A helical alanine, with only a methyl group for a side chain, lay amid the acidic and nonpolar residues of the site modelled on a Nudix hydrolase domain-containing protein from Microbacteriaceae. The binder was a nanobody. All structures and binding outcomes described here were computed, not measured.

Target sequence: MPAIRNIAVGLPVKQGHVLALSGTDRSRGLDFLRAIGGGIEFGERAEEALHREFHEELDVTLQAVELLGVRDNIFTYEGVPGHEIAHIYAVRSIELDAVPLDAELHVLDEGSPVRWVPIAEVRDGRRPLFPDGATEFLLDLDAS

Starting nanobody: EVQLVESGGGLVQAGGSLRLSCVASGITVEDSALAWYRQPPGNERDWVATIVLETRFYADSVKGRFTVSRDNAKNTLYLQMNSLEPEDTATYYCWDIDNDIWGQGTLVTVSS

Folding the sequences together gives this model.
Amino acid sequence: MPAIRNIAVGLPVKQGHVLALSGTDRSRGLDFLRAIGGGIEFGERAEEALHREFHEELDVTLQAVELLGVRDNIFTYEGVPGHEIAHIYAVRSIELDAVPLDAELHVLDEGSPVRWVPIAEVRDGRRPLFPDGATEFLLDLDAS
Amino acid sequence: EVQLVESGGGLVQAGGSLRLSCVASGITVEDSALAWYRQPPGNERDWVATIVLETRFYADSVKGRFTVSRDNAKNTLYLQMNSLEPEDTATYYCWDIDNDIWGQGTLVTVSS
């Protein structure tokens, strides 16, 4: 049964780069970026999910989080429709700030690559960033 | 003044082990974000490992073989390198991330 998911995602930014997960939609031949995060579990606040997801995926802690906004993310991925309510945060992590711009990390449980990506590539649409709406917030952060 | 001095490099056969040291002054390694990089001959510096707080990150090429650690009493950062391969041949540098200070490097040569 399809369902609407609530997700919490975070945008770490440094030196004109955003840390994001790389993926490919093979049904569309599209390489994309995904903000790090995941589903909010029953009984869990969005900020709690954000902290948990960064710990689970990258083994890091967040020292600052700020809600940027909430957006609908309605999409098709690998031919399957999806619907998310995305709680999008600016985040800061001492551990992630120490990861060099040329480093490649991997999500601990499934191995997807995570890199610092130049915001200019997101801005020009070469590497689309999901969930929808994350780019708008990211560009506002970078302009500040 | 922050200074980092690497040592422990040398010639080793493939499959062998070395431990590199980076002795720090002007900072406390316990409180610092520190990294190891390496520069293969004729190539750019490549990230190897980072230690920050209690967290350690490793490049894919060294994961499972190299371990970064600290000895706070000696104010020293270590890189334990096991199962060395010829492609590990490089000059190894330690880097104080926040102050952007590099050591002079120590050469590791791995023969096949």
């Amino acid at each position: 049964m399809p369902a609407i998911r609530n997700i919490a995602v975070g945008l770490p930014v440094k030196q004109g780069h955003v840390l994001a997960l790389s993926g490919t939609d093979r049904s569309r031949g599209l390489d994309f970026l995904r903000a790090i995060g995941g589903g909010i579990e029953f009984g869990e606040r969005a900020e709690e999910a954000l902290h948990r997801e960064f710990h689970e995926e990258l083994d890091v802690t967040l020292q600052a989080v700020e809600l940027l906004g909430v957006r609908d993310n309605i999409f098709t991925y690998e031919g399957v429709p999806g619907h998310e309510i995305a709680h999008i945060y600016a985040v800061r992590s001492i551990e992630l700030d120490a990861v060099p711009l040329d480093a490649e990390l991997h999500v601990l449980d499934e191995g997807s690559p995570v890199r610092w990506v130049p915001i200019a590539e997101v801005r020009d649409g070469r590497r689309p960033l999901f969930p929808d709406g994350a780019t708008e917030f990211l560009l506002d952060l970078d302009a500040s | 003044e922050v200074q980092l001095v690497e040592s422990g490099g040398g010639l080793v056969q493939a499959g062998g082990s070395l431990r590199l040291s980076c002795v720090a002054s002007g900072i406390t390694v316990e409180d610092s974000a520190l990294a190891w990089y390496r520069q293969p001959p004729g190539n750019e510096r490549d990230w190897v490992a980072t230690i920050v707080l209690e967290t350690r990150f490793y490049a894919d090429s060294v994961k499972g073989r190299f371990t970064v650690s600290r000895d706070n009493a000696k104010n020293t950062l270590y890189l334990q390198m096991n199962s060395l391969e010829p492609e590990d041949t490089a000059t190894y540098y330690c880097w104080d991330i926040d102050n952007d200070i590099w050591g002079q490097g120590t050469l590791v040569t791995v023969s096949s």

Numbering is sequential along each chain and follows no antibody scheme. In the starting model, binder residues T50 and V52 of CDR2 and I97 of CDR3 met that alanine, target A98. Also in CDR2, L53 lay against target I94 and E95, and F57 against target V60, E95, V99 and L105. Framework residues Y37, W47 and D60 engaged the target stretch from P100 to H106. Each mutant was compared with the current lead, initially this design.

## Mutant 1: D31E

D31E, in CDR1, underperformed in silico and was dropped. Neither the aspartate nor the longer glutamate made a lasting contact with the target, so the contacts did not explain the loss.

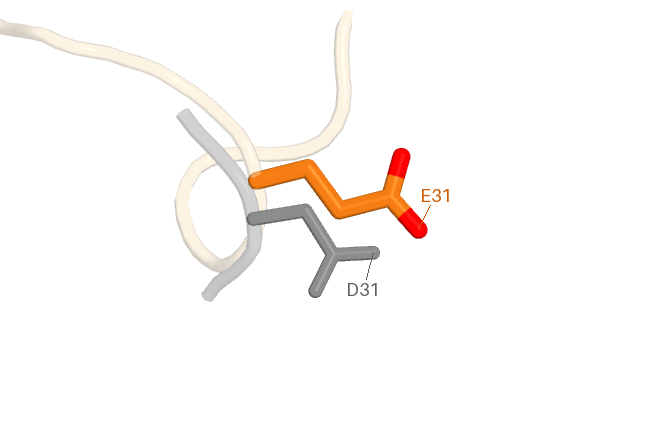
D31E, with the old side chain gray and the new one orange; target residues, blue in close-ups, are too distant to be drawn here. Here and below, any dashes link polar atoms that lie close in one sampled model; some don't hold up in repeat predictions, and the text doesn't count them.

## Mutant 2: L53V

The CDR2 swap L53V was predicted to weaken binding greatly. Leucine had rested on target I94 and E95, whereas the valine mutant could not be placed reliably. Valine is shorter and branches nearer the backbone, so it may have failed to reach this helical surface.

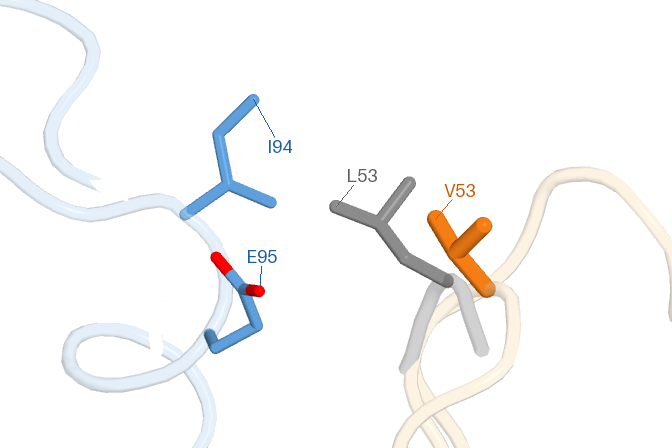
L53V overlaid on the earlier design's pose, with target I94 and E95.

## Mutant 3: V52T

The calculation strongly disfavored V52T. The CDR2 valine had contacted target E95 and A98, and no dependable binding arrangement emerged with threonine. The two side chains are similar in shape, which suggests that the cost came from burying a hydroxyl where a methyl had been.

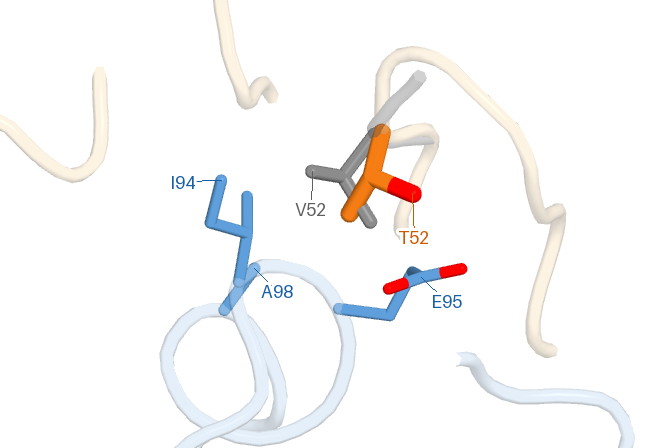
V52T superimposed on the earlier pose, beside target I94, E95 and A98.

## Mutant 4: I97L

Predicted binding was sharply reduced by I97L in CDR3. Isoleucine had leaned on target A98, but with leucine the model of the complex became uncertain. Because these residues are equal in size and both nonpolar, the altered branching was the likely cause.

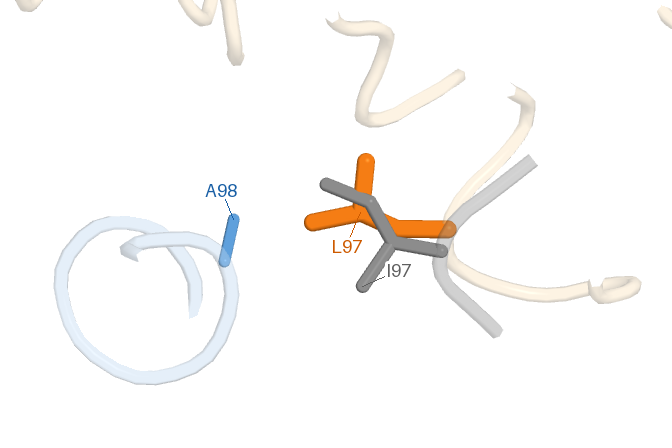
I97L next to target A98.

## Mutant 5: A33T

A33T underperformed by a wide margin in silico. The CDR1 alanine had only grazed target A98, and the mutant had no trustworthy position on the target. There may have been too little room for threonine's added methyl and hydroxyl.

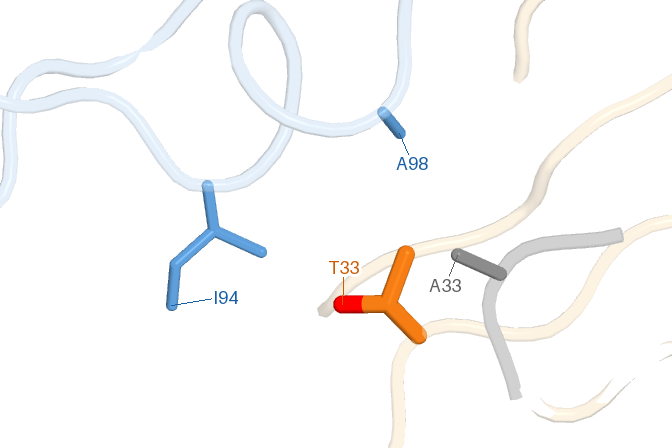
A33T with target I94 and A98.

## Mutant 6: T50W

T50W, in CDR2, was heavily disfavored by the calculation. Threonine had sat against target A98, while tryptophan yielded no credible complex. Its rigid double ring was probably too large to fit between the two proteins.

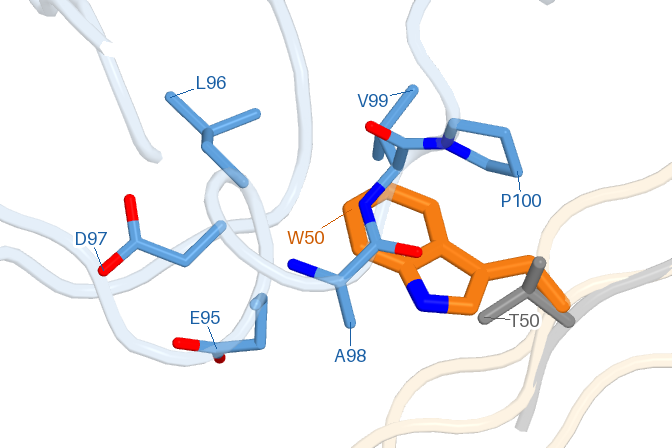
T50W laid over the earlier pose, with target residues E95 through P100.

## Mutant 7: T55E

With T55E, predicted binding fell steeply, and the starting design remained the current lead. The CDR2 threonine had brushed target D59 and E95, and the mutant's placement was unresolved. A carboxylate would plausibly be repelled by those acidic residues, although glutamate's length could also have mattered.

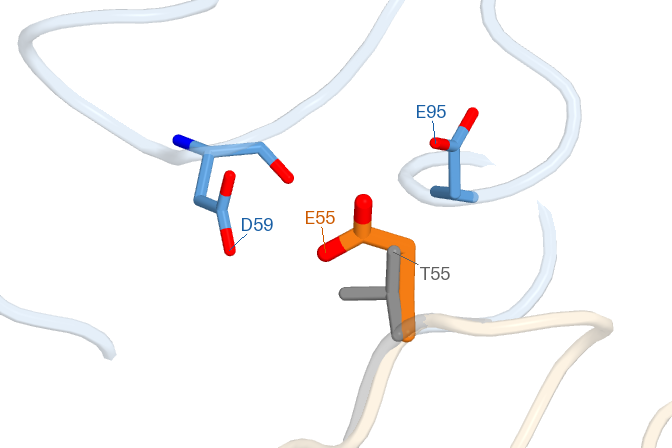
T55E overlaid on the earlier pose, near target D59 and E95.

## Mutant 8: I97T

I97T outperformed the starting design in silico and became the current lead. Isoleucine had pressed against target A98, whereas the smaller, more polar threonine only skimmed it, so no added contact accounted for the gain. Threonine retains the branch next to the backbone that leucine lacks, and may have preserved the shape of CDR3 with less bulk.

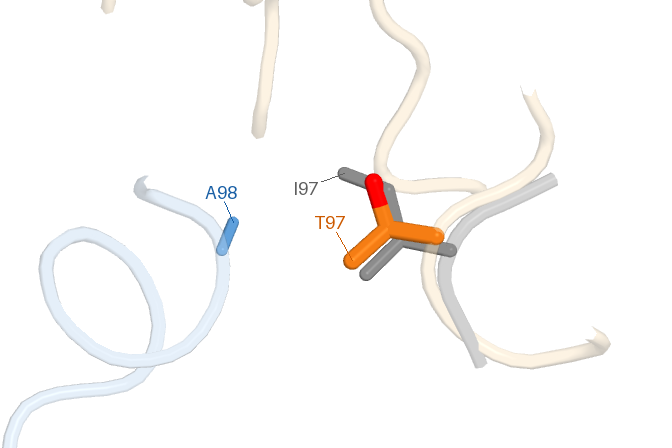
I97T beside target A98.

## Mutant 9: T50L

T50L was predicted to strengthen binding and was carried forward with I97T. Leucine kept the contact with target A98 and extended to V99, apparently filling a nonpolar space that tryptophan had overfilled.

Elsewhere, binder T55 settled against target D59 and formed a hydrogen bond to its backbone. Binder D60 lost its hydrogen bond to target H106 but no longer lay close to the like charge of target E104. These shifts may also have contributed.

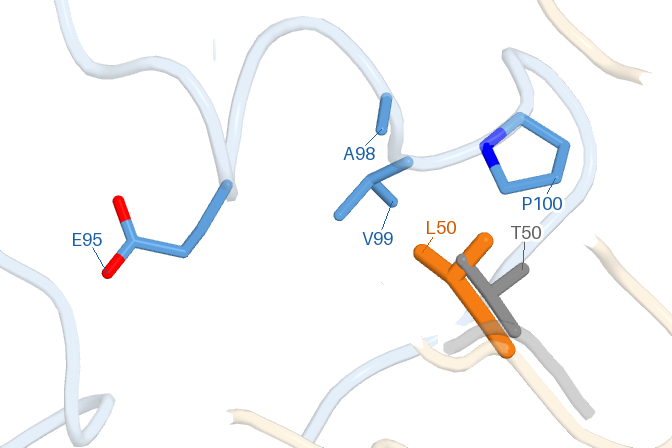
T50L among target E95, A98, V99 and P100.

## Mutant 10: F57Y

F57Y reduced predicted binding relative to the current lead, I97T+T50L. The CDR2 phenylalanine had nestled against target V60, V99 and L105. Tyrosine retained V99 and L105 and made a hydrogen bond to the backbone of target L58, but lost V60. The new bond seemingly did not repay the lost packing and the cost of taking a hydroxyl out of water.

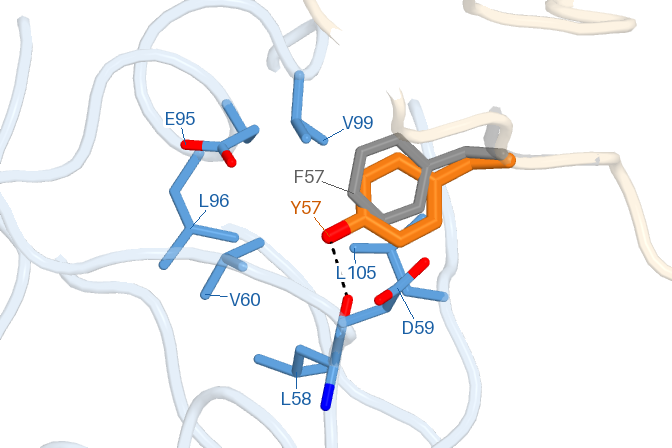
F57Y with nearby target residues, including L58, V60, V99 and L105.

## Mutant 11: T55F

The calculation disfavored T55F by a large margin. Threonine had lain against target D59 and bonded to its backbone, and phenylalanine left the binding mode in doubt. The ring has no hydroxyl to offer and is much bulkier. Together with T55E, this pointed to a need for a small, uncharged polar residue.

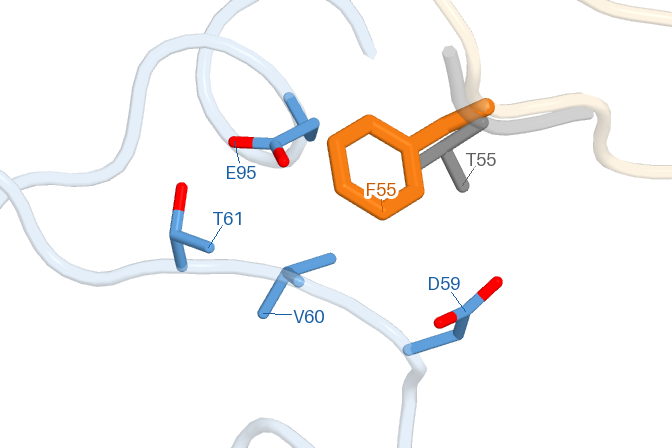
T55F superimposed on the earlier pose, with target D59, V60, T61 and E95.

## Mutant 12: V52Y

V52Y markedly underperformed the current lead in silico. Valine had fitted against target I94, E95 and A98, but no reliable complex was obtained with tyrosine. Since threonine had also fared poorly, the position appeared to need a side chain that was both compact and nonpolar.

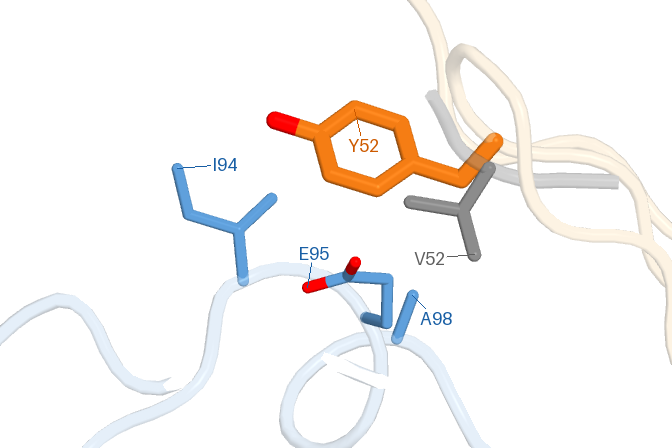
V52Y laid over the earlier pose, against target I94, E95 and A98.

## Mutant 13: A33I

A33I was predicted to weaken binding substantially. Isoleucine made firm contact with target A98, which alanine had scarcely reached, but binder T55 lost its packing against target D59. Extra bulk here may have nudged the nanobody out of position, in keeping with the result for A33T.

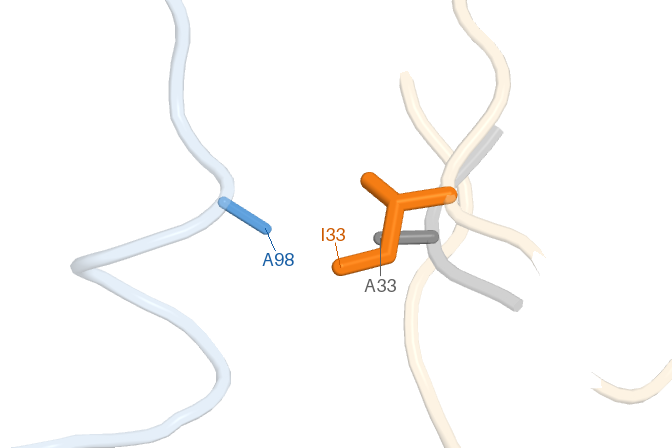
A33I next to target A98.

## Mutant 14: L50V

L50V was disfavored by the calculation, so leucine stayed. Valine touched target P100 in place of A98 and V99. Binder W47 lost target L105, and binder T55 exchanged its packing and hydrogen bond at target D59 for contact with E95. Binder A33 closed on target A98, while binder D60 again approached the like charge of target E104. The shorter side chain appeared to let the interface slip into a less favorable arrangement.

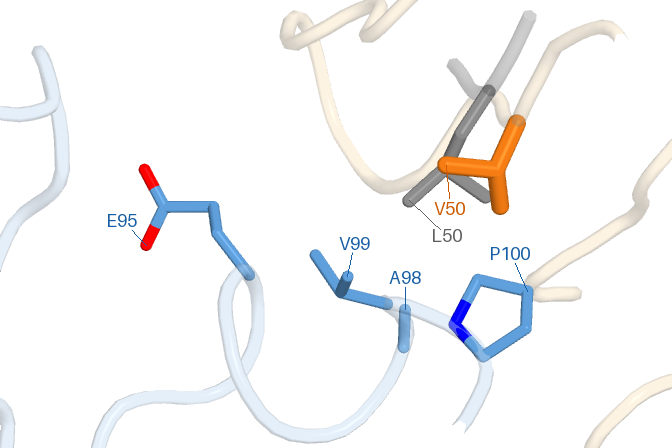
L50V with target E95, A98, V99 and P100.

## Mutant 15: T97W

Predicted binding was greatly reduced by T97W, and the swap was not kept. Where threonine had made only glancing contact with target A98, tryptophan lay against target D97 and A98. However, framework Y37 lost its packing on target P100 and D102 and its hydrogen bond to D102. Binder D60 regained its bond to target H106, along with its proximity to acidic target E104. The large ring probably levered part of the framework away from the target loop.

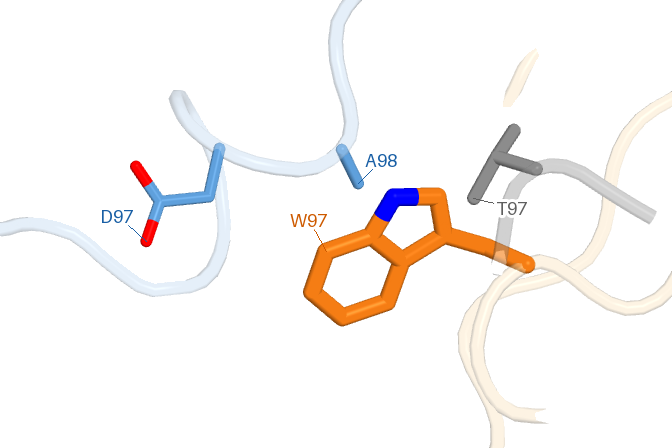
T97W beside target D97 and A98.

## Final design and site preferences

The best design was I97T+T50L, which far outperformed the starting nanobody in silico and had a confidently modelled interface.

Final sequence: EVQLVESGGGLVQAGGSLRLSCVASGITVEDSALAWYRQPPGNERDWVALIVLETRFYADSVKGRFTVSRDNAKNTLYLQMNSLEPEDTATYYCWDTDNDIWGQGTLVTVSS

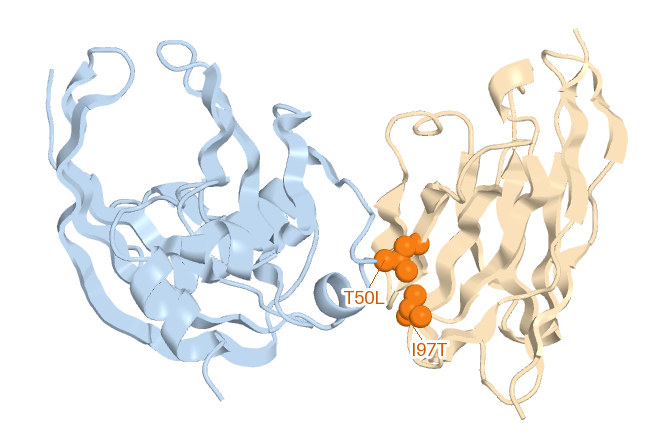
The whole final complex, with the target pale blue, the binder pale orange and the side chains changed by I97T+T50L as orange spheres.

The predictions favored a closely fitted nonpolar CDR2 surface, with leucine at binder position 50 against target A98 and V99, and with V52 and L53 on the helical surface around target I94 and E95. At binder position 57, they preferred phenylalanine to tyrosine against target V60, V99 and L105. The small, neutral T55 supplied a hydrogen bond to the backbone of target D59.

The neighboring target loop was held by binder Y37 at P100 and D102, W47 at P100, A103 and L105, W95 at P100, and D60 at H106. These binder positions were never varied, so their preferences remained untested.

Beside target A98, the calculation favored small binder residues, alanine at 33 and threonine at 97. It disfavored aromatic rings at binder positions 50, 52, 55 and 97, added hydroxyls at 33, 52 and 57, shortened leucines at 50 and 53, and glutamate facing target D59 and E95. Overall, the predictions favored side chains sized to fit around target A98 while leaving the surrounding contacts in place.